Designing a minibinder for 2-hydroxychromene-2-carboxylate isomerase

The target was 2-hydroxychromene-2-carboxylate isomerase from Paramagnetospirillum, and the binder was a 73-residue miniprotein. Every structure here was computed, and every verdict on binding came from a prediction rather than a measurement.

Target sequence: MTQPVEFYFDFASPYGYFASLEVDELVAAFGREVAWKPIMIGSAFKASGNLPLVSQPMKGEYSRHDWERVARLMGAPYRLPDPFPVPALPPSRAYWWLEGRDKDLARSYARAVYLAYFAENMDISSPEVACALGVPLGIDPDEMAAAIQSPQWKGRLKEETEAAIAKGVFGSPFFLVDGEGFWGADRLWMVGAWLEKGGW

Starting design: MDLKELAEILIKKRLEISSLDSAKKMKKIIKEVIEEGEDILSEEQMDQLQEIYDQLEQYIELIDELQKKKGRR

Folding the sequences together gives this model.
């Protein structure tokens, strides 16, 4: 059994959203699976000394322009949400709660969250929004609400974020392929080449 | 595609619904399949489709309430 490709992301990350639309299909072409790993990238920024792109003068302006043109090129639904960014704690905690039960269900939930934020401008930092997004997937919103507030799942999200930082994750999206790190949606082509060739 | 095949696709599909419009459209599709399938689909398929329909109704109600609350702020 080969290790899954690890996909680290923050739900508030536009490049993470764009990567989320392609990563599973790309990796599956090589017979591999993807482990989706939502984390709080603000903690990774603090650890690495990096700043969010949106807060940087020229890079922030460039990034807002680039997100729109990436979405147009991909044909992806996209609009920069307002407010942006938000601390996506409720859906990130909910994801880890679901992941322990059903990894495919958790992934479907994560896709719904990303679309809710970047296609529909919903406030994914709201526990009520996070819980509603699980309902079409058959997830009880009262159970999700309890999980989001529980020390267990608050702690799990913190642990996963700290583990990612310890592995060298410093941005979103970030991919680990057999221990080799790739940062950015614009590196997915290289992830594919790495899987095809077995490294270089 | 016949009705039995469509029903099975809808039952197996994980609904990654993020918009009120998409939820309403899917709800309408599910309702039509239920109505047309009365003498065609199995009891299990009909029960599963009804469950999906109810989940979409619940989602629509929850989002409608949240949008009204935000707009009345």
């Amino acid at each position: 059994m080969t290790q899954p490709v690890e996909f680290y992301f923050d739900f508030a990350s536009p490049y993470g959203y764009f990567a989320s639309l392609e990563v599973d299909e790309l990796v599956a072409a090589f017979g591999r699976e993807v482990a989706w790993k939502p984390i709080m990238i603000g903690s990774a920024f603090k650890a690495s000394g990096n700043l969010p792109l949106v807060s940087q003068p020229m890079k922030g302006e460039y990034s807002r322009h680039d997100w729109e043109r990436v979405a147009r090129l991909m044909g992806a639904p996209y609009r920069l949400p307002d407010p942006f960014p938000v601390p996506a704690l409720p859906p990130s905690r909910a994801y880890w709660w679901l992941e322990g039960r059903d990894k495919d269900l958790a992934r479907s939930y994560a896709r719904a969250v990303y679309l809710a934020y970047f296609a529909e401008n919903m406030d994914i930092s709201s526990p009520e929004v996070a819980c509603a997004l699980g309902v079409p997937l058959g997830i009880d919103p009262d159970e999700m609400a309890a999980a989001i507030q529980s020390p267990q799942w608050k702690g799990r999200l913190k642990e996963e974020t700290e583990a990612a930082i310890a592995k060298g994750v410093f941005g979103s999206p970030f991919f680990l392929v057999d221990g080799e790190g790739f940062w950015g949606a614009d590196r997915l082509w290289m992830v594919g080449a790495w899987l095809e060739k077995g490294g270089w | 595609m016949d009705l039995k095949e469509l029903a099975e696709i809808l039952i197996k599909k994980r609904l990654e619904i993020s918009s009120l419009d998409s939820a309403k459209k899917m709800k309408k599709i599910i309702k039509e399949v239920i109505e047309e399938g009365e003498d065609i689909l199995s009891e299990e398929q009909m029960d599963q489709l009804q469950e999906i329909y109810d989940q979409l109704e619940q989602y629509i109600e929850l989002i409608d309430e949240l949008q009204k609350k935000k707009g009345r702020r």

The binder met a largely helical surface with a loop and its third helix. In the loop, Arg14 and Glu16 formed salt bridges with target Asp102 and Arg111, Leu15 and Ile17 lay against Pro136, Ser18 touched Leu115 and Ala116, and Ser19 touched Glu120. On helix 3, Gln58, Tyr59, Leu62 and Leu66 followed the target from Pro136 back to Glu128. Each design was made from the best so far, called the template, and compared with it. All substitutions were in the binder.

Design 1. Lysine went in place of Gln58, which touched target Val135, and phenylalanine in place of Tyr59, which touched Ala132, Leu133, Val135 and Pro136. The pair was predicted to improve binding and became the template. Lys58 kept its contact, Phe59 kept all but Val135, and binder Leu15 eased away from Pro136. Shedding a hydroxyl may have suited this nonpolar patch, but this comparison could not divide the credit.

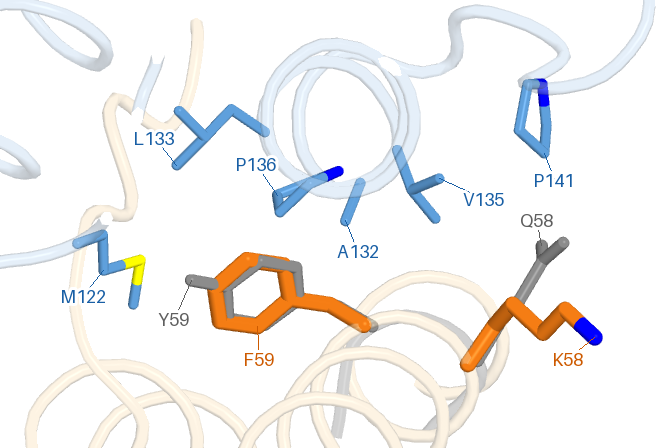
Lysine in place of Gln58 and phenylalanine in place of Tyr59 near Ala132, Leu133, Val135 and Pro136, with old side chains gray, new ones orange and target residues blue. The close-ups each come from a single predicted structure, whose polar contacts are dashed; the description keeps to bonds found in a majority of the models.

Design 2. Glutamate was tried in place of Ile17, a loop residue resting on target Pro136. The calculation strongly disfavored it. No reliable binding arrangement emerged, probably because a charge is costly to bury against a proline ring.

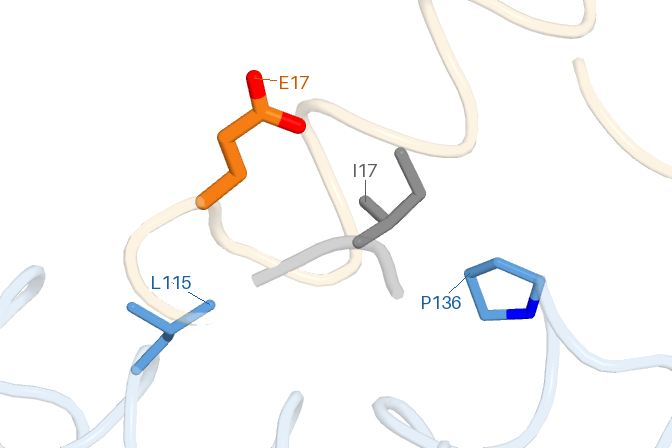
Glutamate in place of Ile17, overlaid on the template's pose, with target Leu115 and Pro136.

Design 3. This design had glutamate in place of Arg14, which paired with target Asp102 and touched Leu105 and Ser108, and proline in place of Arg72, which had no steady contact. Binding was predicted to be greatly impaired, and the binder's placement became uncertain. Charge repulsion from Asp102 was a likely cause, although proline near the end of helix 3 may have contributed.

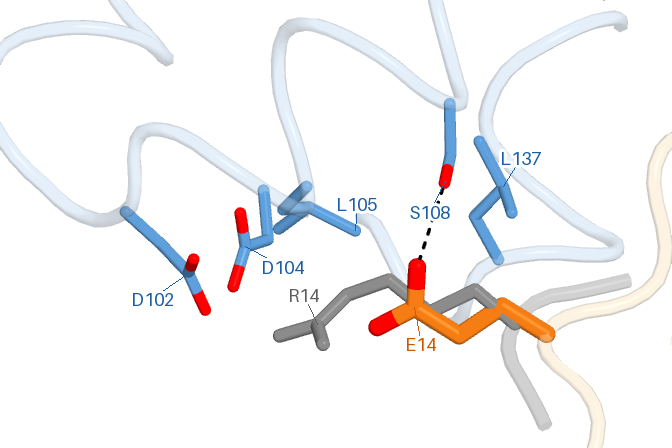
Glutamate in place of Arg14, with target Asp102, Asp104, Leu105 and Ser108.

Design 4. Phenylalanine went in place of Leu62, which sat on target Ala132 from helix 3. It was heavily disfavored by the calculation, which found no dependable pose. Helices can approach closely over an alanine, and the ring may have been too bulky for the gap.

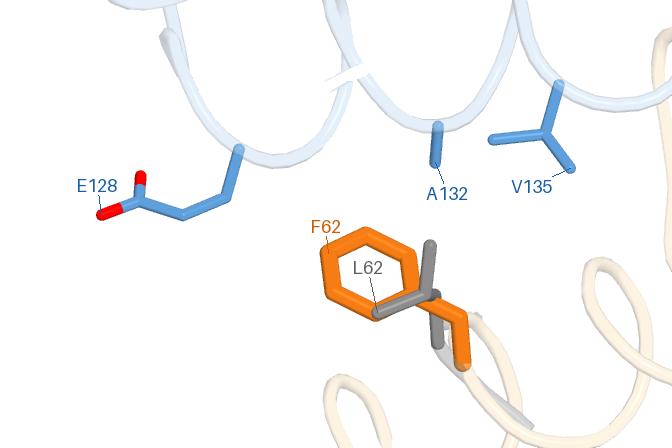
Phenylalanine in place of Leu62, with target Glu128, Ala132 and Val135.

Design 5. Phenylalanine was put in place of Arg72, which lay outside the interface. Predicted binding was essentially unchanged, and the template stayed. Phe72 made no lasting contact either, so its hydrophobic surface apparently had nothing on the target to cover.

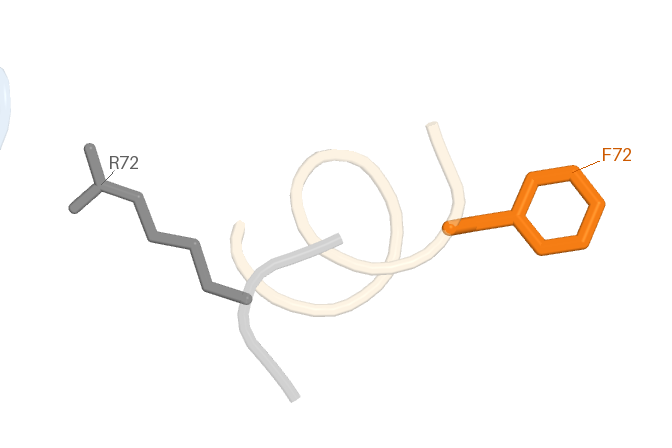
Phenylalanine in place of Arg72, with the old binder overlaid on the new pose and no target residue near enough to draw.

Design 6. Asparagine went in place of Gln55, which touched target Val135 from helix 3 in the template. The calculation favored it, and it was carried forward. Asn55 touched the same valine, so the contacts did not explain the gain, though a shorter amide may have fitted more easily.

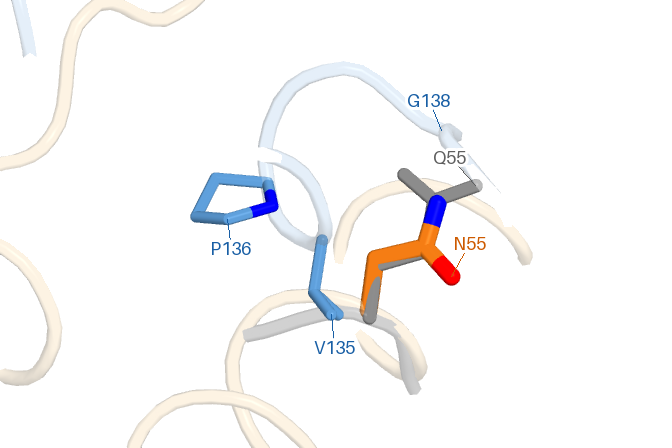
Asparagine in place of Gln55, with target Val135, Pro136 and Gly138.

Design 7. Tryptophan in place of Asn55, beside target Val135, came with valine in place of Leu66, which touched Glu128 and Val129. Together they were predicted to impair binding severely. No trustworthy complex was modelled. Tryptophan may have crowded the site, or valine, shorter and less suited to helices, may have weakened the packing.

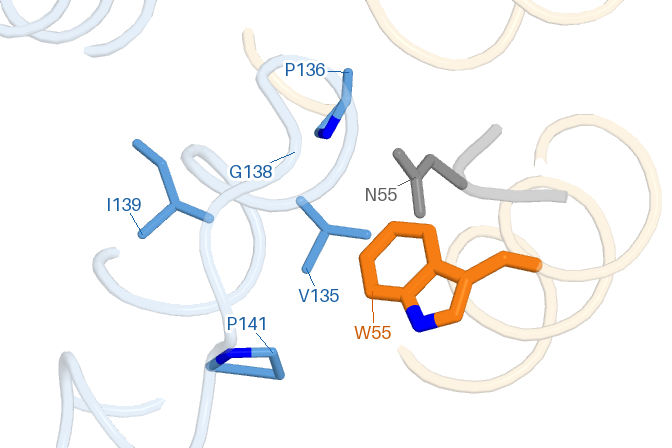
Tryptophan in place of Asn55, overlaid on the template's pose, with target Val135, Pro136 and Gly138.

Design 8. Tryptophan was tried in place of Phe59, which lay against target Ala132, Leu133, Val135 and Pro136 in this model. The calculation disfavored it by a wide margin and could not settle on a pose. The double ring was probably too large for a site that accommodated a single one.

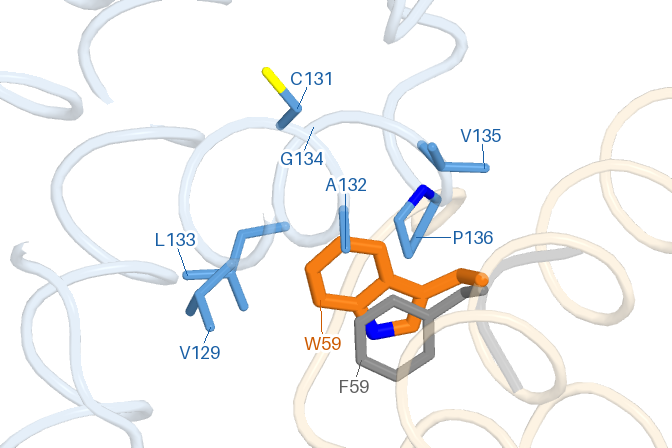
Tryptophan in place of Phe59, overlaid on the template's pose, with target Ala132, Leu133, Val135 and Pro136.

Design 9. Isoleucine went in place of Leu62, over target Ala132. The calculation was indifferent, and leucine was retained. Ile62 made the same contact. Taken with design 4, this suggested that size mattered more here than branching.

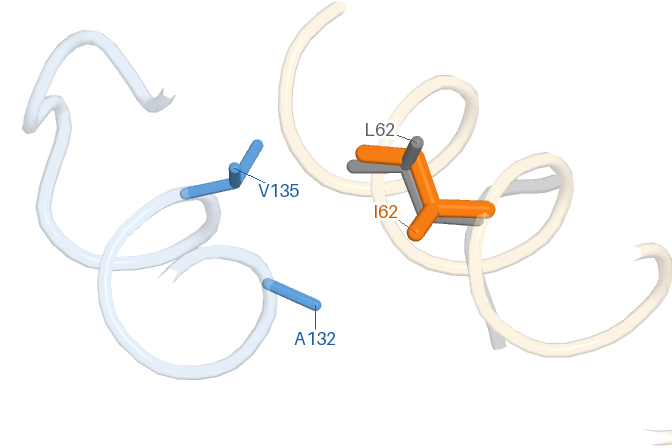
Isoleucine in place of Leu62, with target Ala132 and Val135.

Design 10. In the loop, phenylalanine went in place of Leu15, which by then only grazed target Pro136 and Leu137. This was predicted to improve binding and became the template. Phe15 rested against Pro136. Aromatic faces stack well on proline, and the larger side chain probably closed a gap.

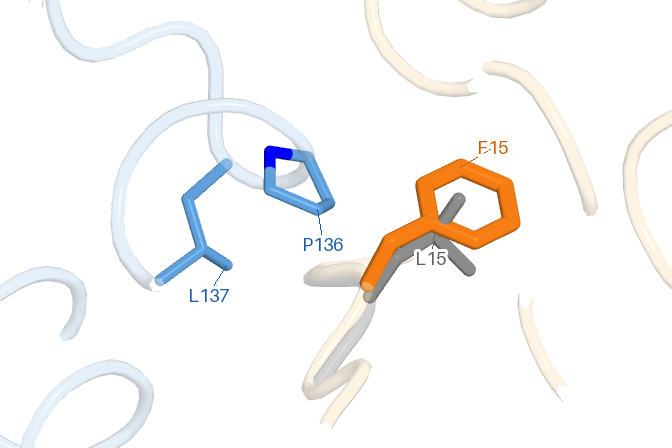
Phenylalanine in place of Leu15, with target Pro136 and Leu137.

Design 11. Methionine was put in place of Phe59, which covered target Ala132, Leu133 and Pro136. Binding was predicted to be sharply impaired, with no well-defined placement. Hydrophobicity alone seemed insufficient, perhaps because a flexible chain could not fill the site as a flat ring did.

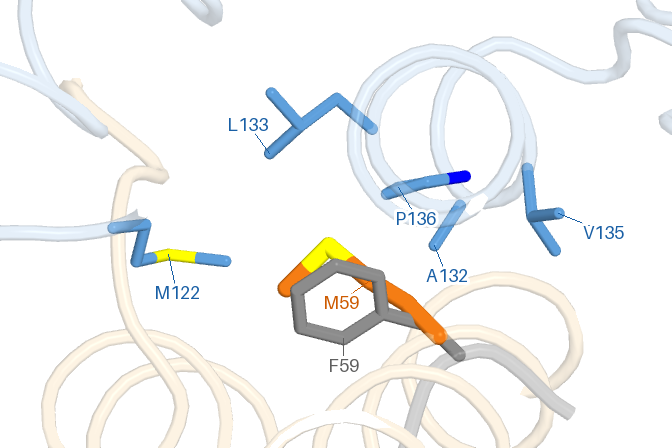
Methionine in place of Phe59, with target Ala132, Leu133, Val135 and Pro136.

Design 12. Methionine went in place of Glu16, which hydrogen-bonded to target Ser108 and formed a salt bridge with Arg111, and valine in place of Leu66, which touched Glu128 and Val129. The calculation strongly disfavored the pair. Met16 only leaned on Arg111, and Val66 reached only Val129. Binder Arg14 lost contact with Ser108, and Phe15 with Pro136, while Ser18 gained a hydrogen bond to the backbone of target Ala112. The lost polar bonds and shorter reach probably outweighed that gain, though neither substitution was tested alone.

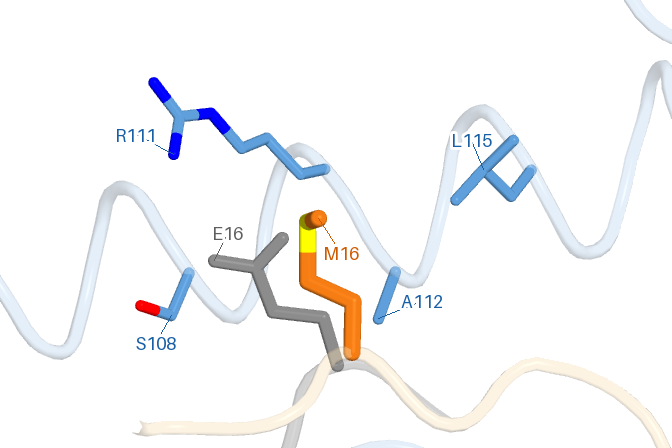
Methionine in place of Glu16, with target Ser108, Arg111, Ala112 and Leu115.

Design 13. Tyrosine returned in place of Phe59, which touched target Ala132, Leu133 and Pro136. The reversal was predicted to impair binding, though less than methionine had. Tyr59 added Val135, but binder Ile63 lost contact with Ala132. The hydroxyl may have disturbed the packing, which suggested that phenylalanine had contributed to the gain in design 1.

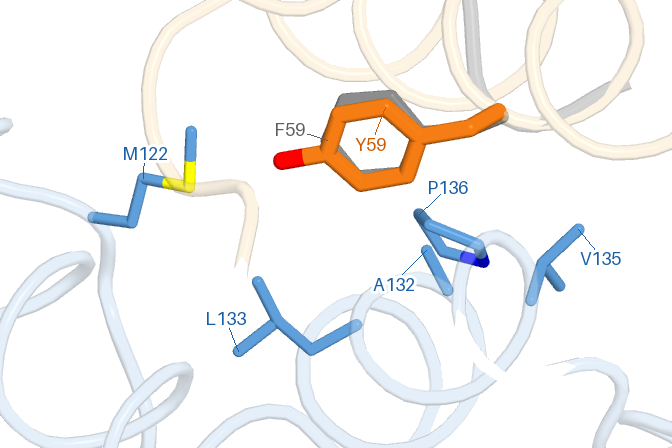
Tyrosine in place of Phe59, with target Met122, Ala132, Leu133, Val135 and Pro136.

Design 14. Methionine in place of Glu16, the partner of target Ser108 and Arg111, was combined with glutamate in place of Phe59, which covered Ala132, Leu133 and Pro136. The result was heavily disfavored by the calculation and had no reliable pose. Removing a salt bridge or putting charge on a nonpolar patch could each have been responsible.

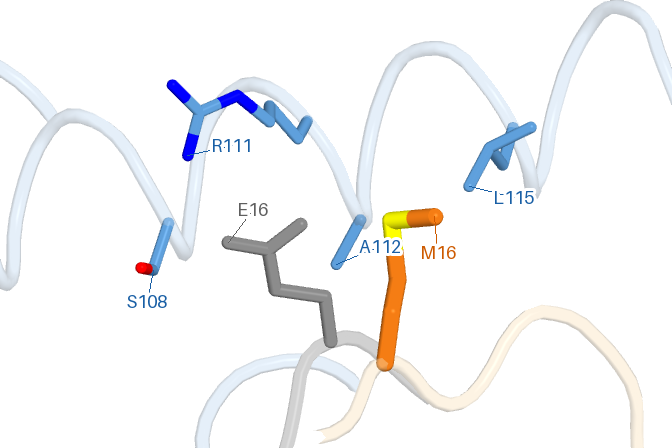
Methionine in place of Glu16, overlaid on the template's pose, with target Ser108, Arg111, Ala112 and Leu115.

Design 15. Valine went in place of Ser19, which touched target Glu120, and arginine in place of Lys70, which just brushed Asp123. These substitutions were predicted to impair binding greatly, and the binder's position was left in doubt. A branched, nonpolar residue may have fitted poorly beside Glu120, but the contacts could not assign the cause.

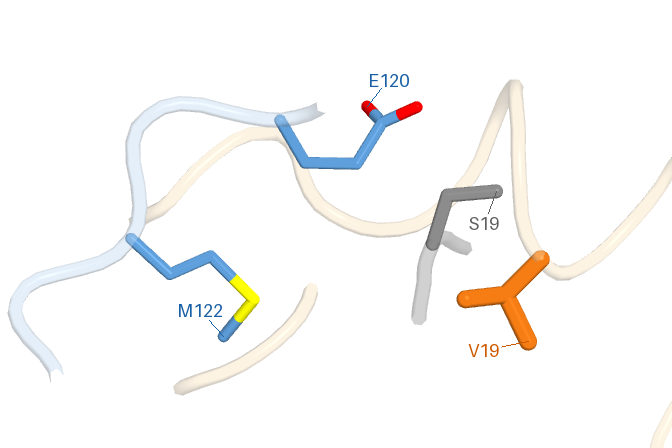
Valine in place of Ser19, with target Glu120 and Met122.

The best overall was design 10, carrying Phe15, Asn55, Lys58 and Phe59. It was strongly favored over the start by the calculation, and its interface was modelled with confidence. In that model, Lys58 also reached target Pro141, and Ile63 touched Met122 and Ala132.

Final design: MDLKELAEILIKKRFEISSLDSAKKMKKIIKEVIEEGEDILSEEQMDQLQEIYDNLEKFIELIDELQKKKGRR

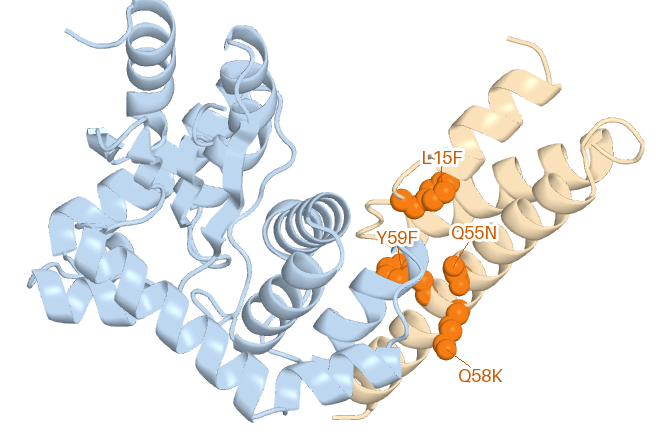
The final complex, with the target pale blue, the binder pale orange and side chains that differ from the start as orange spheres.

For this target, the predictions favored close-fitting nonpolar cover from Ala132 to Pro136: phenylalanine at binder positions 15 and 59, isoleucine at 17, and leucine or isoleucine at 62. Beside target Val135, they preferred asparagine to glutamine at 55 and accepted lysine at 58. They also supported keeping Arg14 and Glu16 opposite target Asp102 and Arg111, along with Ser19 and Leu66, although that evidence came only from paired substitutions. Position 72 offered no predicted gain. The calculation disfavored a negative charge at 17, an aromatic ring at 62, and a larger, more flexible or more polar replacement for Phe59.